Side-chain swaps in an antibody against the Pescadillo BRCT domain

The target was the BRCT domain of the Pescadillo homolog from Nematostella vectensis: RLKNLFSECKVFLSREVPRETLVFMIRSFGGQVSWDVSTAIGATFAETDESITHQIVDRPSQGHQFLSRYYIQPQWVADSINQGKLLPVEEYFP

The starting binder was an antibody Fv, a pair of heavy-chain and light-chain variable domains: VH: QVQLVQSGAEVKKPGASVKVSCKASGYNFKYLPTNWMRQAPGQGLEWMGWIFASWRQAKYADKFQGRVTFTLDTSISTAYMELSRLRSDDTAVYYCARLKLRSLELDYWGQGTLVTVSS VL: DVVMTQSPLSLPVTLGQPASISCRSSQSFDSKYQRDHFHWYLQKPGQSPQLLIYKASKRFSGVPDRFSGSGSGTDFTLKISRVEAEDVGVYYCMQALNRPFTFGQGTKLEIK

The site centered on a target loop running from Gln65 to Arg69. Heavy-chain Pro33, Trp50, Phe52, Trp55, Leu101 and Leu104 gathered around target Leu67, while heavy-chain Arg102 hydrogen-bonded to it, backbone to backbone. At the edges, heavy-chain Tyr31 rested on target Phe93, and light-chain Tyr33 lay against target Glu50, Ser51 and Ser68. Residues are numbered sequentially along each chain, not by an antibody scheme.

All structures and binding effects here were model predictions, and experiments might show something different. Each variant was built on and compared with the incumbent, the best design up to that point.

The first variant put asparagine in place of heavy-chain Ser54 and phenylalanine in place of heavy-chain Trp55, both in CDR-H2. It ranked higher and became the incumbent. The smaller ring gave up target His64 but still covered Gln65, Phe66, Leu67 and Tyr71, and heavy-chain position 54 lost its backbone hydrogen bond to target Ser61. Elsewhere, heavy-chain Arg102 and light-chain His37 gained hydrogen bonds to target Ser68, which may have outweighed those losses.

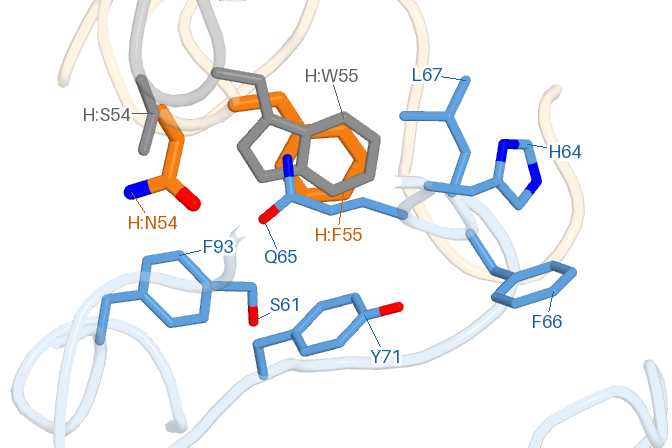
Phenylalanine in place of heavy-chain Trp55 and asparagine in place of Ser54, with old side chains gray, new ones orange and target residues, including Ser61, Leu67 and Tyr71, blue. Throughout, dashed lines are the polar contacts of just the one model drawn; the text follows the consensus of the predictions, so the two can differ.

With isoleucine in place of heavy-chain Trp50 and tyrosine in place of heavy-chain Leu101, the predicted effect was strongly negative. Both original residues had pressed against target Leu67, and the leucine also reached target Tyr70. The variant could not be placed reliably on the target. Shrinking one side of the hydrophobic pocket while enlarging another plausibly spoiled its fit.

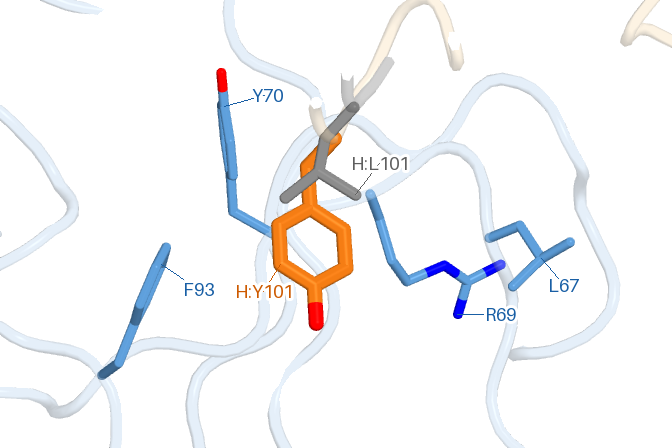
Tyrosine in place of heavy-chain Leu101, with target Leu67, Arg69, Tyr70 and Phe93.

Next came histidine in place of heavy-chain Tyr31 and tyrosine in place of heavy-chain Arg102, a pair that ranked far lower. The histidine only grazed target Phe93, where the larger ring had packed. In CDR-H3, the new tyrosine kept the backbone bond to target Leu67 and the packing on Thr53, Arg69 and Tyr70, but lacked arginine's hydrogen bonds to Ser68. Either loss could have mattered, and a new salt bridge from light-chain Lys32 to target Glu8 evidently did not compensate.

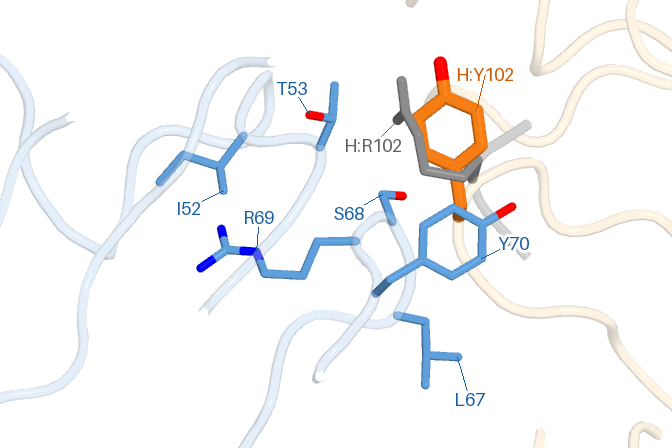
Tyrosine in place of heavy-chain Arg102, with target Thr53 and Leu67 through Tyr70.

A variant with phenylalanine in place of heavy-chain Pro33 and glutamate in place of light-chain Tyr33 underperformed badly in silico. The proline had sat against target Leu67, and the tyrosine had hydrogen-bonded to the backbone of target Glu50. No dependable binding geometry emerged, so crowding near Leu67 and charge repulsion from Glu50 remained only possible explanations.

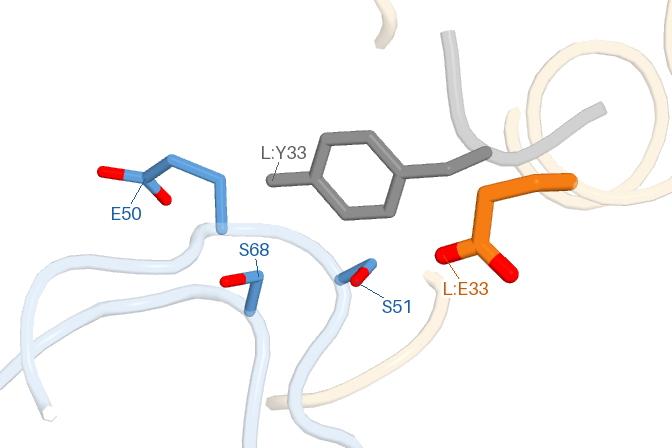
Glutamate in place of light-chain Tyr33, with target Glu50, Ser51 and Ser68.

Four swaps arrived together: isoleucine in place of heavy-chain Phe29, alanine in place of heavy-chain Pro33, threonine in place of light-chain Tyr33 and leucine in place of light-chain Gln34. They were expected to reduce affinity sharply. The isoleucine, like its predecessor, made no lasting target contact, and the alanine scarcely reached target Leu67. The threonine retained only target Ser51, although the leucine picked up Glu50 and Ser51. Hydrogen bonds from heavy-chain Arg102 and light-chain His37 to target Ser68 also disappeared, leaving no single swap to blame.

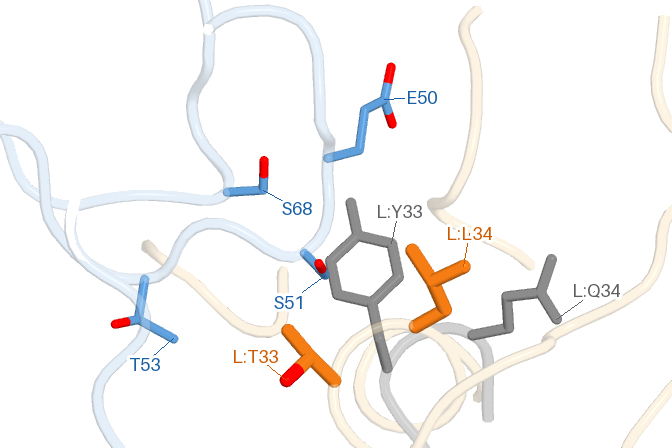
Threonine in place of light-chain Tyr33 and leucine in place of Gln34, with target Glu50, Ser51, Thr53 and Ser68.

Putting asparagine in place of heavy-chain Leu104 and threonine in place of light-chain His37 gave a design that ranked much lower. The asparagine only brushed target Leu67, and the threonine lost histidine's hydrogen bond to target Ser68. Asparagine is close to leucine in size, but its polar amide is a poor partner for a hydrocarbon side chain, which may account for part of the drop.

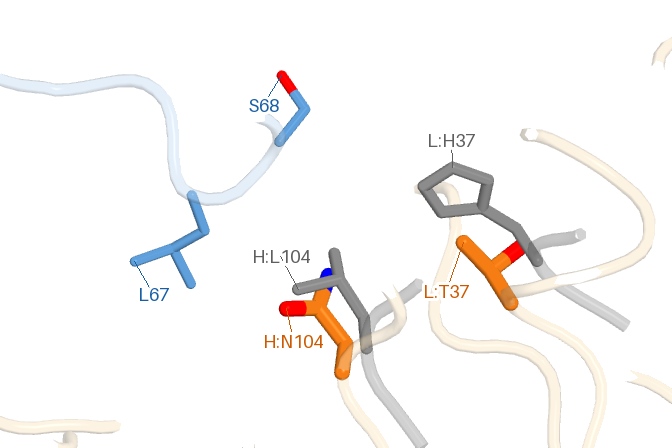
Asparagine in place of heavy-chain Leu104 and threonine in place of light-chain His37, with target Leu67 and Ser68.

Glutamate in place of heavy-chain Leu32, combined with leucine in place of heavy-chain Phe55, had a large negative predicted effect. The phenylalanine had spanned target Gln65, Phe66, Leu67 and Tyr71, whereas the variant's position on the target was uncertain. Leucine may have been unable to replace that broad, flat surface. Heavy-chain Leu32 had made no consistent target contact, but a charge there could have disturbed CDR-H1.

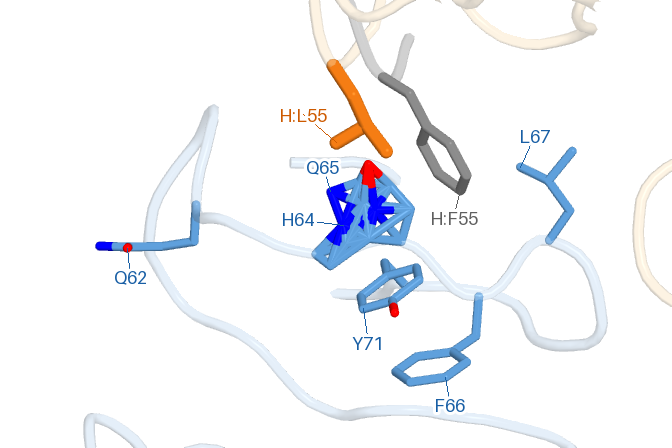
Leucine in place of heavy-chain Phe55, with target Gln65, Phe66, Leu67 and Tyr71.

In CDR-L1, leucine in place of light-chain Gln34 and arginine in place of light-chain His37 ranked lower. The leucine found no steady partner. The arginine kept the hydrogen bond to target Ser68 and reached target Glu50, forming a salt bridge and bonding to its backbone. However, light-chain Tyr33 lost its own hold on Glu50, so the attractive new pairing seemed to come at the expense of existing contacts.

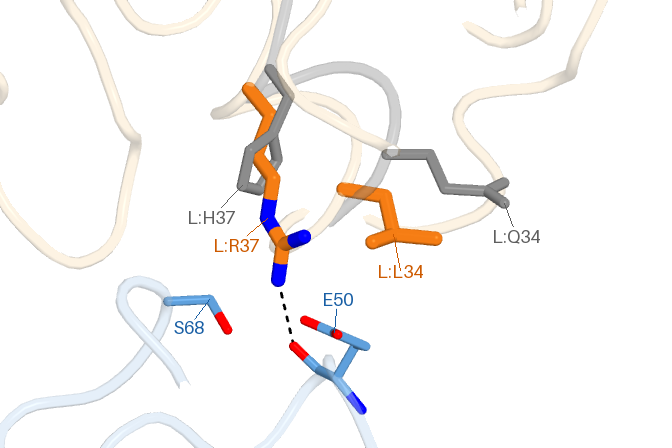
Arginine in place of light-chain His37 and leucine in place of Gln34, with target Glu50 and Ser68.

Methionine in place of heavy-chain Trp50 and isoleucine in place of light-chain His37 were expected to reduce affinity greatly. The swaps removed a rigid ring from beside target Leu67 and a hydrogen-bond partner from target Ser68. Flexible methionine may have made a poor pocket wall, though the modelled complex was too uncertain to show new contacts.

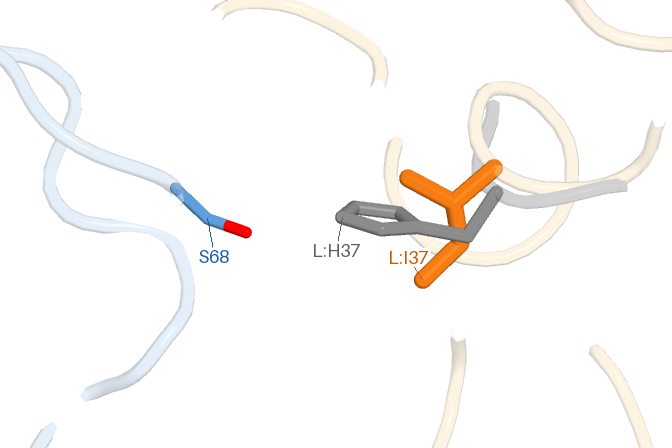
Isoleucine in place of light-chain His37 near target Ser68, with the variant overlaid on the earlier design's pose.

Another variant carried phenylalanine in place of heavy-chain Arg102 and arginine in place of light-chain Tyr33. It underperformed by a wide margin in silico. Phenylalanine preserved the backbone bond to target Leu67 but lost the packing on Arg69 and the hydrogen bonds to Ser68. The new light-chain arginine touched only target Ser51, and heavy-chain Leu101 slipped off Leu67. As with tyrosine, a ring at heavy-chain position 102 appeared unable to match arginine's combination of reach and hydrogen bonding.

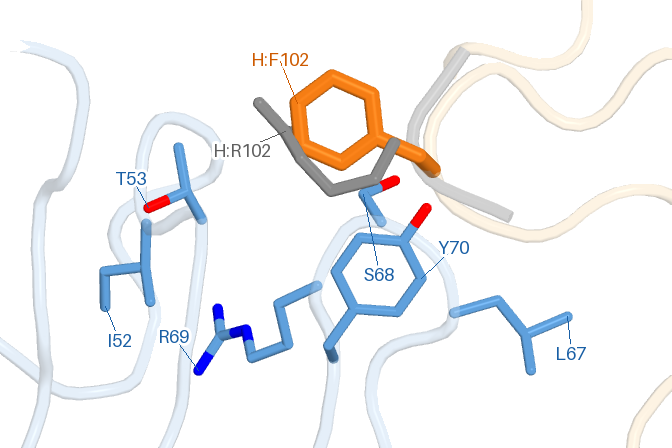
Phenylalanine in place of heavy-chain Arg102, with target Thr53 and Leu67 through Tyr70.

With alanine in place of heavy-chain Asn54 and lysine in place of light-chain His37, the predicted effect was positive, and both swaps were carried forward. The alanine regained the backbone hydrogen bond to target Ser61. The lysine only skimmed target Ser68, suggesting that histidine's hydrogen bond there was dispensable. Heavy-chain Arg102 and light-chain Tyr33 also shed some interactions, so the contacts did not readily explain the gain.

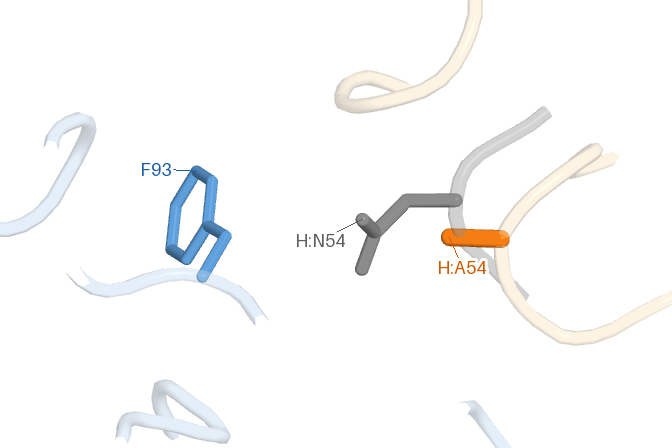
Alanine in place of heavy-chain Asn54, with target Phe93.

Serine in place of heavy-chain Ala54 and glutamate in place of heavy-chain Gln57 ranked lower than this new incumbent. The backbone bond to target Ser61 vanished, as did the glutamine's hydrogen bond to the backbone of target His64. The glutamate made only glancing contact with target Gln65. Unlike an amide, its charged carboxylate cannot donate a hydrogen bond, a possible handicap beside exposed backbone.

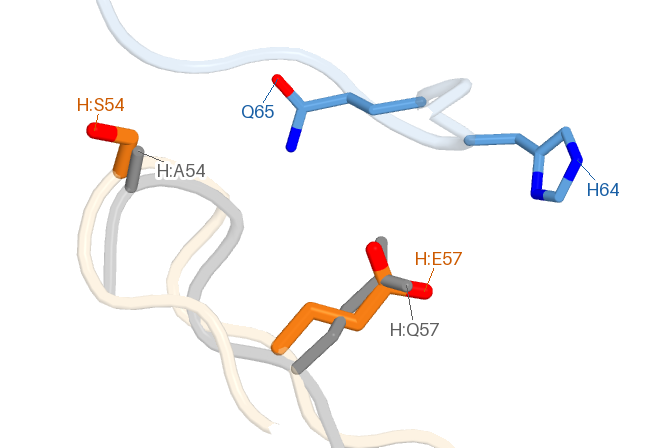
Glutamate in place of heavy-chain Gln57 and serine in place of Ala54, with target His64 and Gln65.

Pairing methionine in place of heavy-chain Pro33 with phenylalanine in place of heavy-chain Trp50 was expected to reduce affinity substantially. Both old side chains had lined the pocket for target Leu67, and the variant yielded no trustworthy arrangement on the target. Since both replacements were hydrophobic, the result suggested that shape mattered here as well as oiliness.

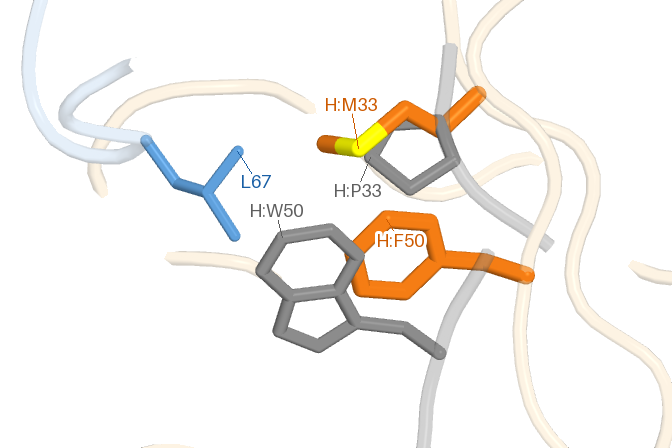
Methionine in place of heavy-chain Pro33 and phenylalanine in place of Trp50, with target Leu67.

Asparagine in place of light-chain Tyr33 and arginine in place of light-chain Leu97 left the ranking essentially unchanged, and the incumbent stayed. The asparagine traded tyrosine's packing on target Glu50 and Ser51 for a hydrogen bond to the Glu50 backbone. Neither residue at light-chain position 97 engaged the target steadily. This polar edge apparently did not require an aromatic ring.

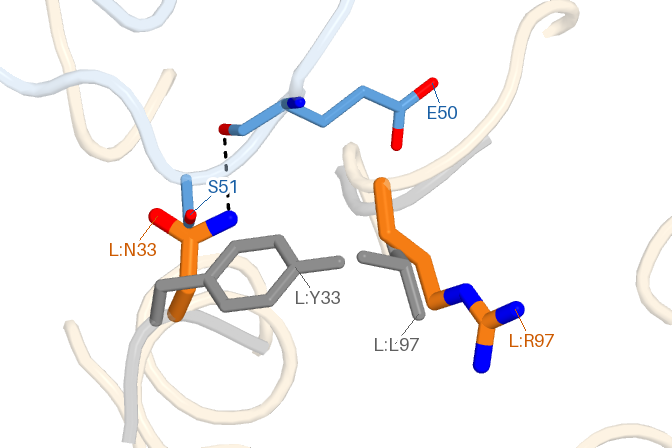
Asparagine in place of light-chain Tyr33 and arginine in place of Leu97, with target Glu50 and Ser51.

The heavy chain then received leucine in place of Ala54 and isoleucine in place of both Leu99 and Arg102, alongside threonine in place of light-chain Tyr33. This variant ranked far lower. Heavy-chain Leu54 met target Phe93 but lacked the bond to Ser61, while heavy-chain position 99 stayed at the fringe of target Leu67. Heavy-chain Ile102 kept the backbone bond to Leu67 yet lost target Thr53 and Ser68, consistent with its shorter, nonpolar side chain. The threonine lost target Glu50, and heavy-chain Phe55 came away from target Phe66 and Leu67, so the cost was probably shared.

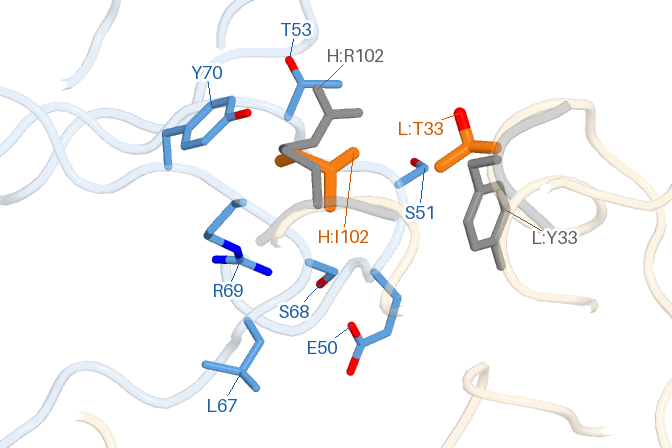
Isoleucine in place of heavy-chain Arg102 and threonine in place of light-chain Tyr33, with target Glu50, Ser51, Thr53 and Leu67 through Tyr70.

For alanine in place of heavy-chain Pro33 and valine in place of heavy-chain Phe52, the predicted effect was roughly neutral, and neither was kept. Both smaller side chains drew back to faint contact with target Leu67. Gains elsewhere may have compensated: heavy-chain Tyr31 bonded to the backbone of target Pro94, and heavy-chain Leu101 reached target Phe93. The result also made the same alanine an unlikely sole cause of the earlier four-swap variant's decline.

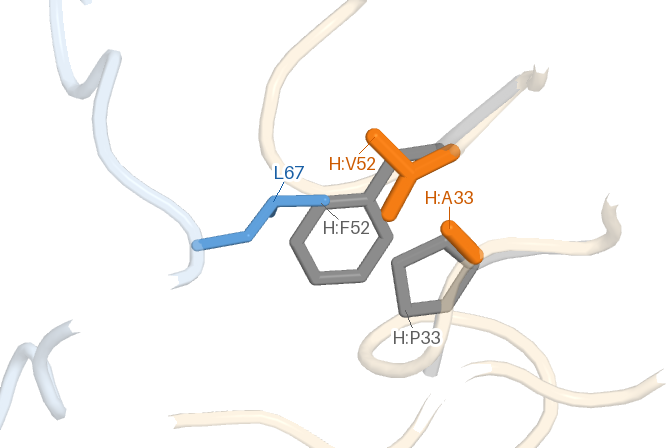
Alanine in place of heavy-chain Pro33 and valine in place of Phe52, with target Leu67.

A further variant combined asparagine in place of heavy-chain Ala54, tryptophan in place of heavy-chain Phe55, glutamine in place of light-chain Asn98 and glutamate in place of light-chain Arg99. It outperformed the incumbent in silico and replaced it. The tryptophan covered target Gln65, Phe66, Leu67 and Tyr71, though not His64, and the asparagine gave up the bond to target Ser61 for a light touch on Phe93. In CDR-L3, previously out of steady contact, the glutamine stayed clear and the glutamate just reached target Leu67. Heavy-chain Tyr31 gained target Glu90, while heavy-chain Pro33 lost Leu67 and heavy-chain Gln57 lost its bond to His64. These mixed changes offered no clear explanation, and no swap could be credited alone.

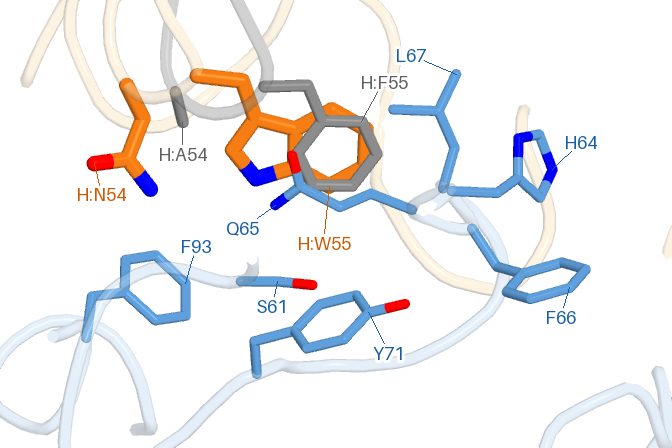
Tryptophan in place of heavy-chain Phe55 and asparagine in place of Ala54, with target Ser61, His64 through Leu67, Tyr71 and Phe93.

That variant was the best overall, ranking far higher than the start, with a confidently predicted interface. It differed from the start by heavy-chain Asn54 and light-chain Lys37, Gln98 and Glu99.

Its sequence was: VH: QVQLVQSGAEVKKPGASVKVSCKASGYNFKYLPTNWMRQAPGQGLEWMGWIFANWRQAKYADKFQGRVTFTLDTSISTAYMELSRLRSDDTAVYYCARLKLRSLELDYWGQGTLVTVSS VL: DVVMTQSPLSLPVTLGQPASISCRSSQSFDSKYQRDKFHWYLQKPGQSPQLLIYKASKRFSGVPDRFSGSGSGTDFTLKISRVEAEDVGVYYCMQALQEPFTFGQGTKLEIK

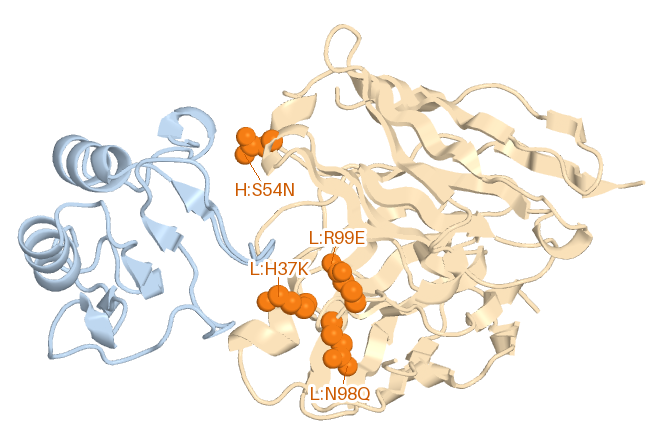
The whole final complex, with the target pale blue, the binder pale orange and the side chains that differ from the start as orange spheres.

For this target, the predictions favored a well-fitted hydrophobic pocket around its Leu67, built from heavy-chain Trp50, Leu101 and Leu104, with an aromatic ring at heavy-chain position 55 extending to target Tyr71. Phenylalanine and tryptophan each served there in improved designs. They also favored arginine at heavy-chain position 102, lying along target Thr53, Arg69 and Tyr70 and bonding to the backbones of Leu67 and Ser68. Heavy-chain Tyr31 covered target Phe93 in every incumbent. Because swaps always came in groups, each of these preferences was an inference.

There was more latitude at heavy-chain positions 33 and 52, which together tolerated smaller residues, and at light-chain position 33, where either tyrosine or asparagine could meet target Glu50. The best design kept modest, polar asparagine at heavy-chain position 54 and lysine at light-chain position 37, neither as a major contact. The predictions argued against replacing heavy-chain Trp50 or Arg102, adding bulk at heavy-chain position 33, making heavy-chain position 104 polar, or accepting a new salt bridge at the cost of established contacts.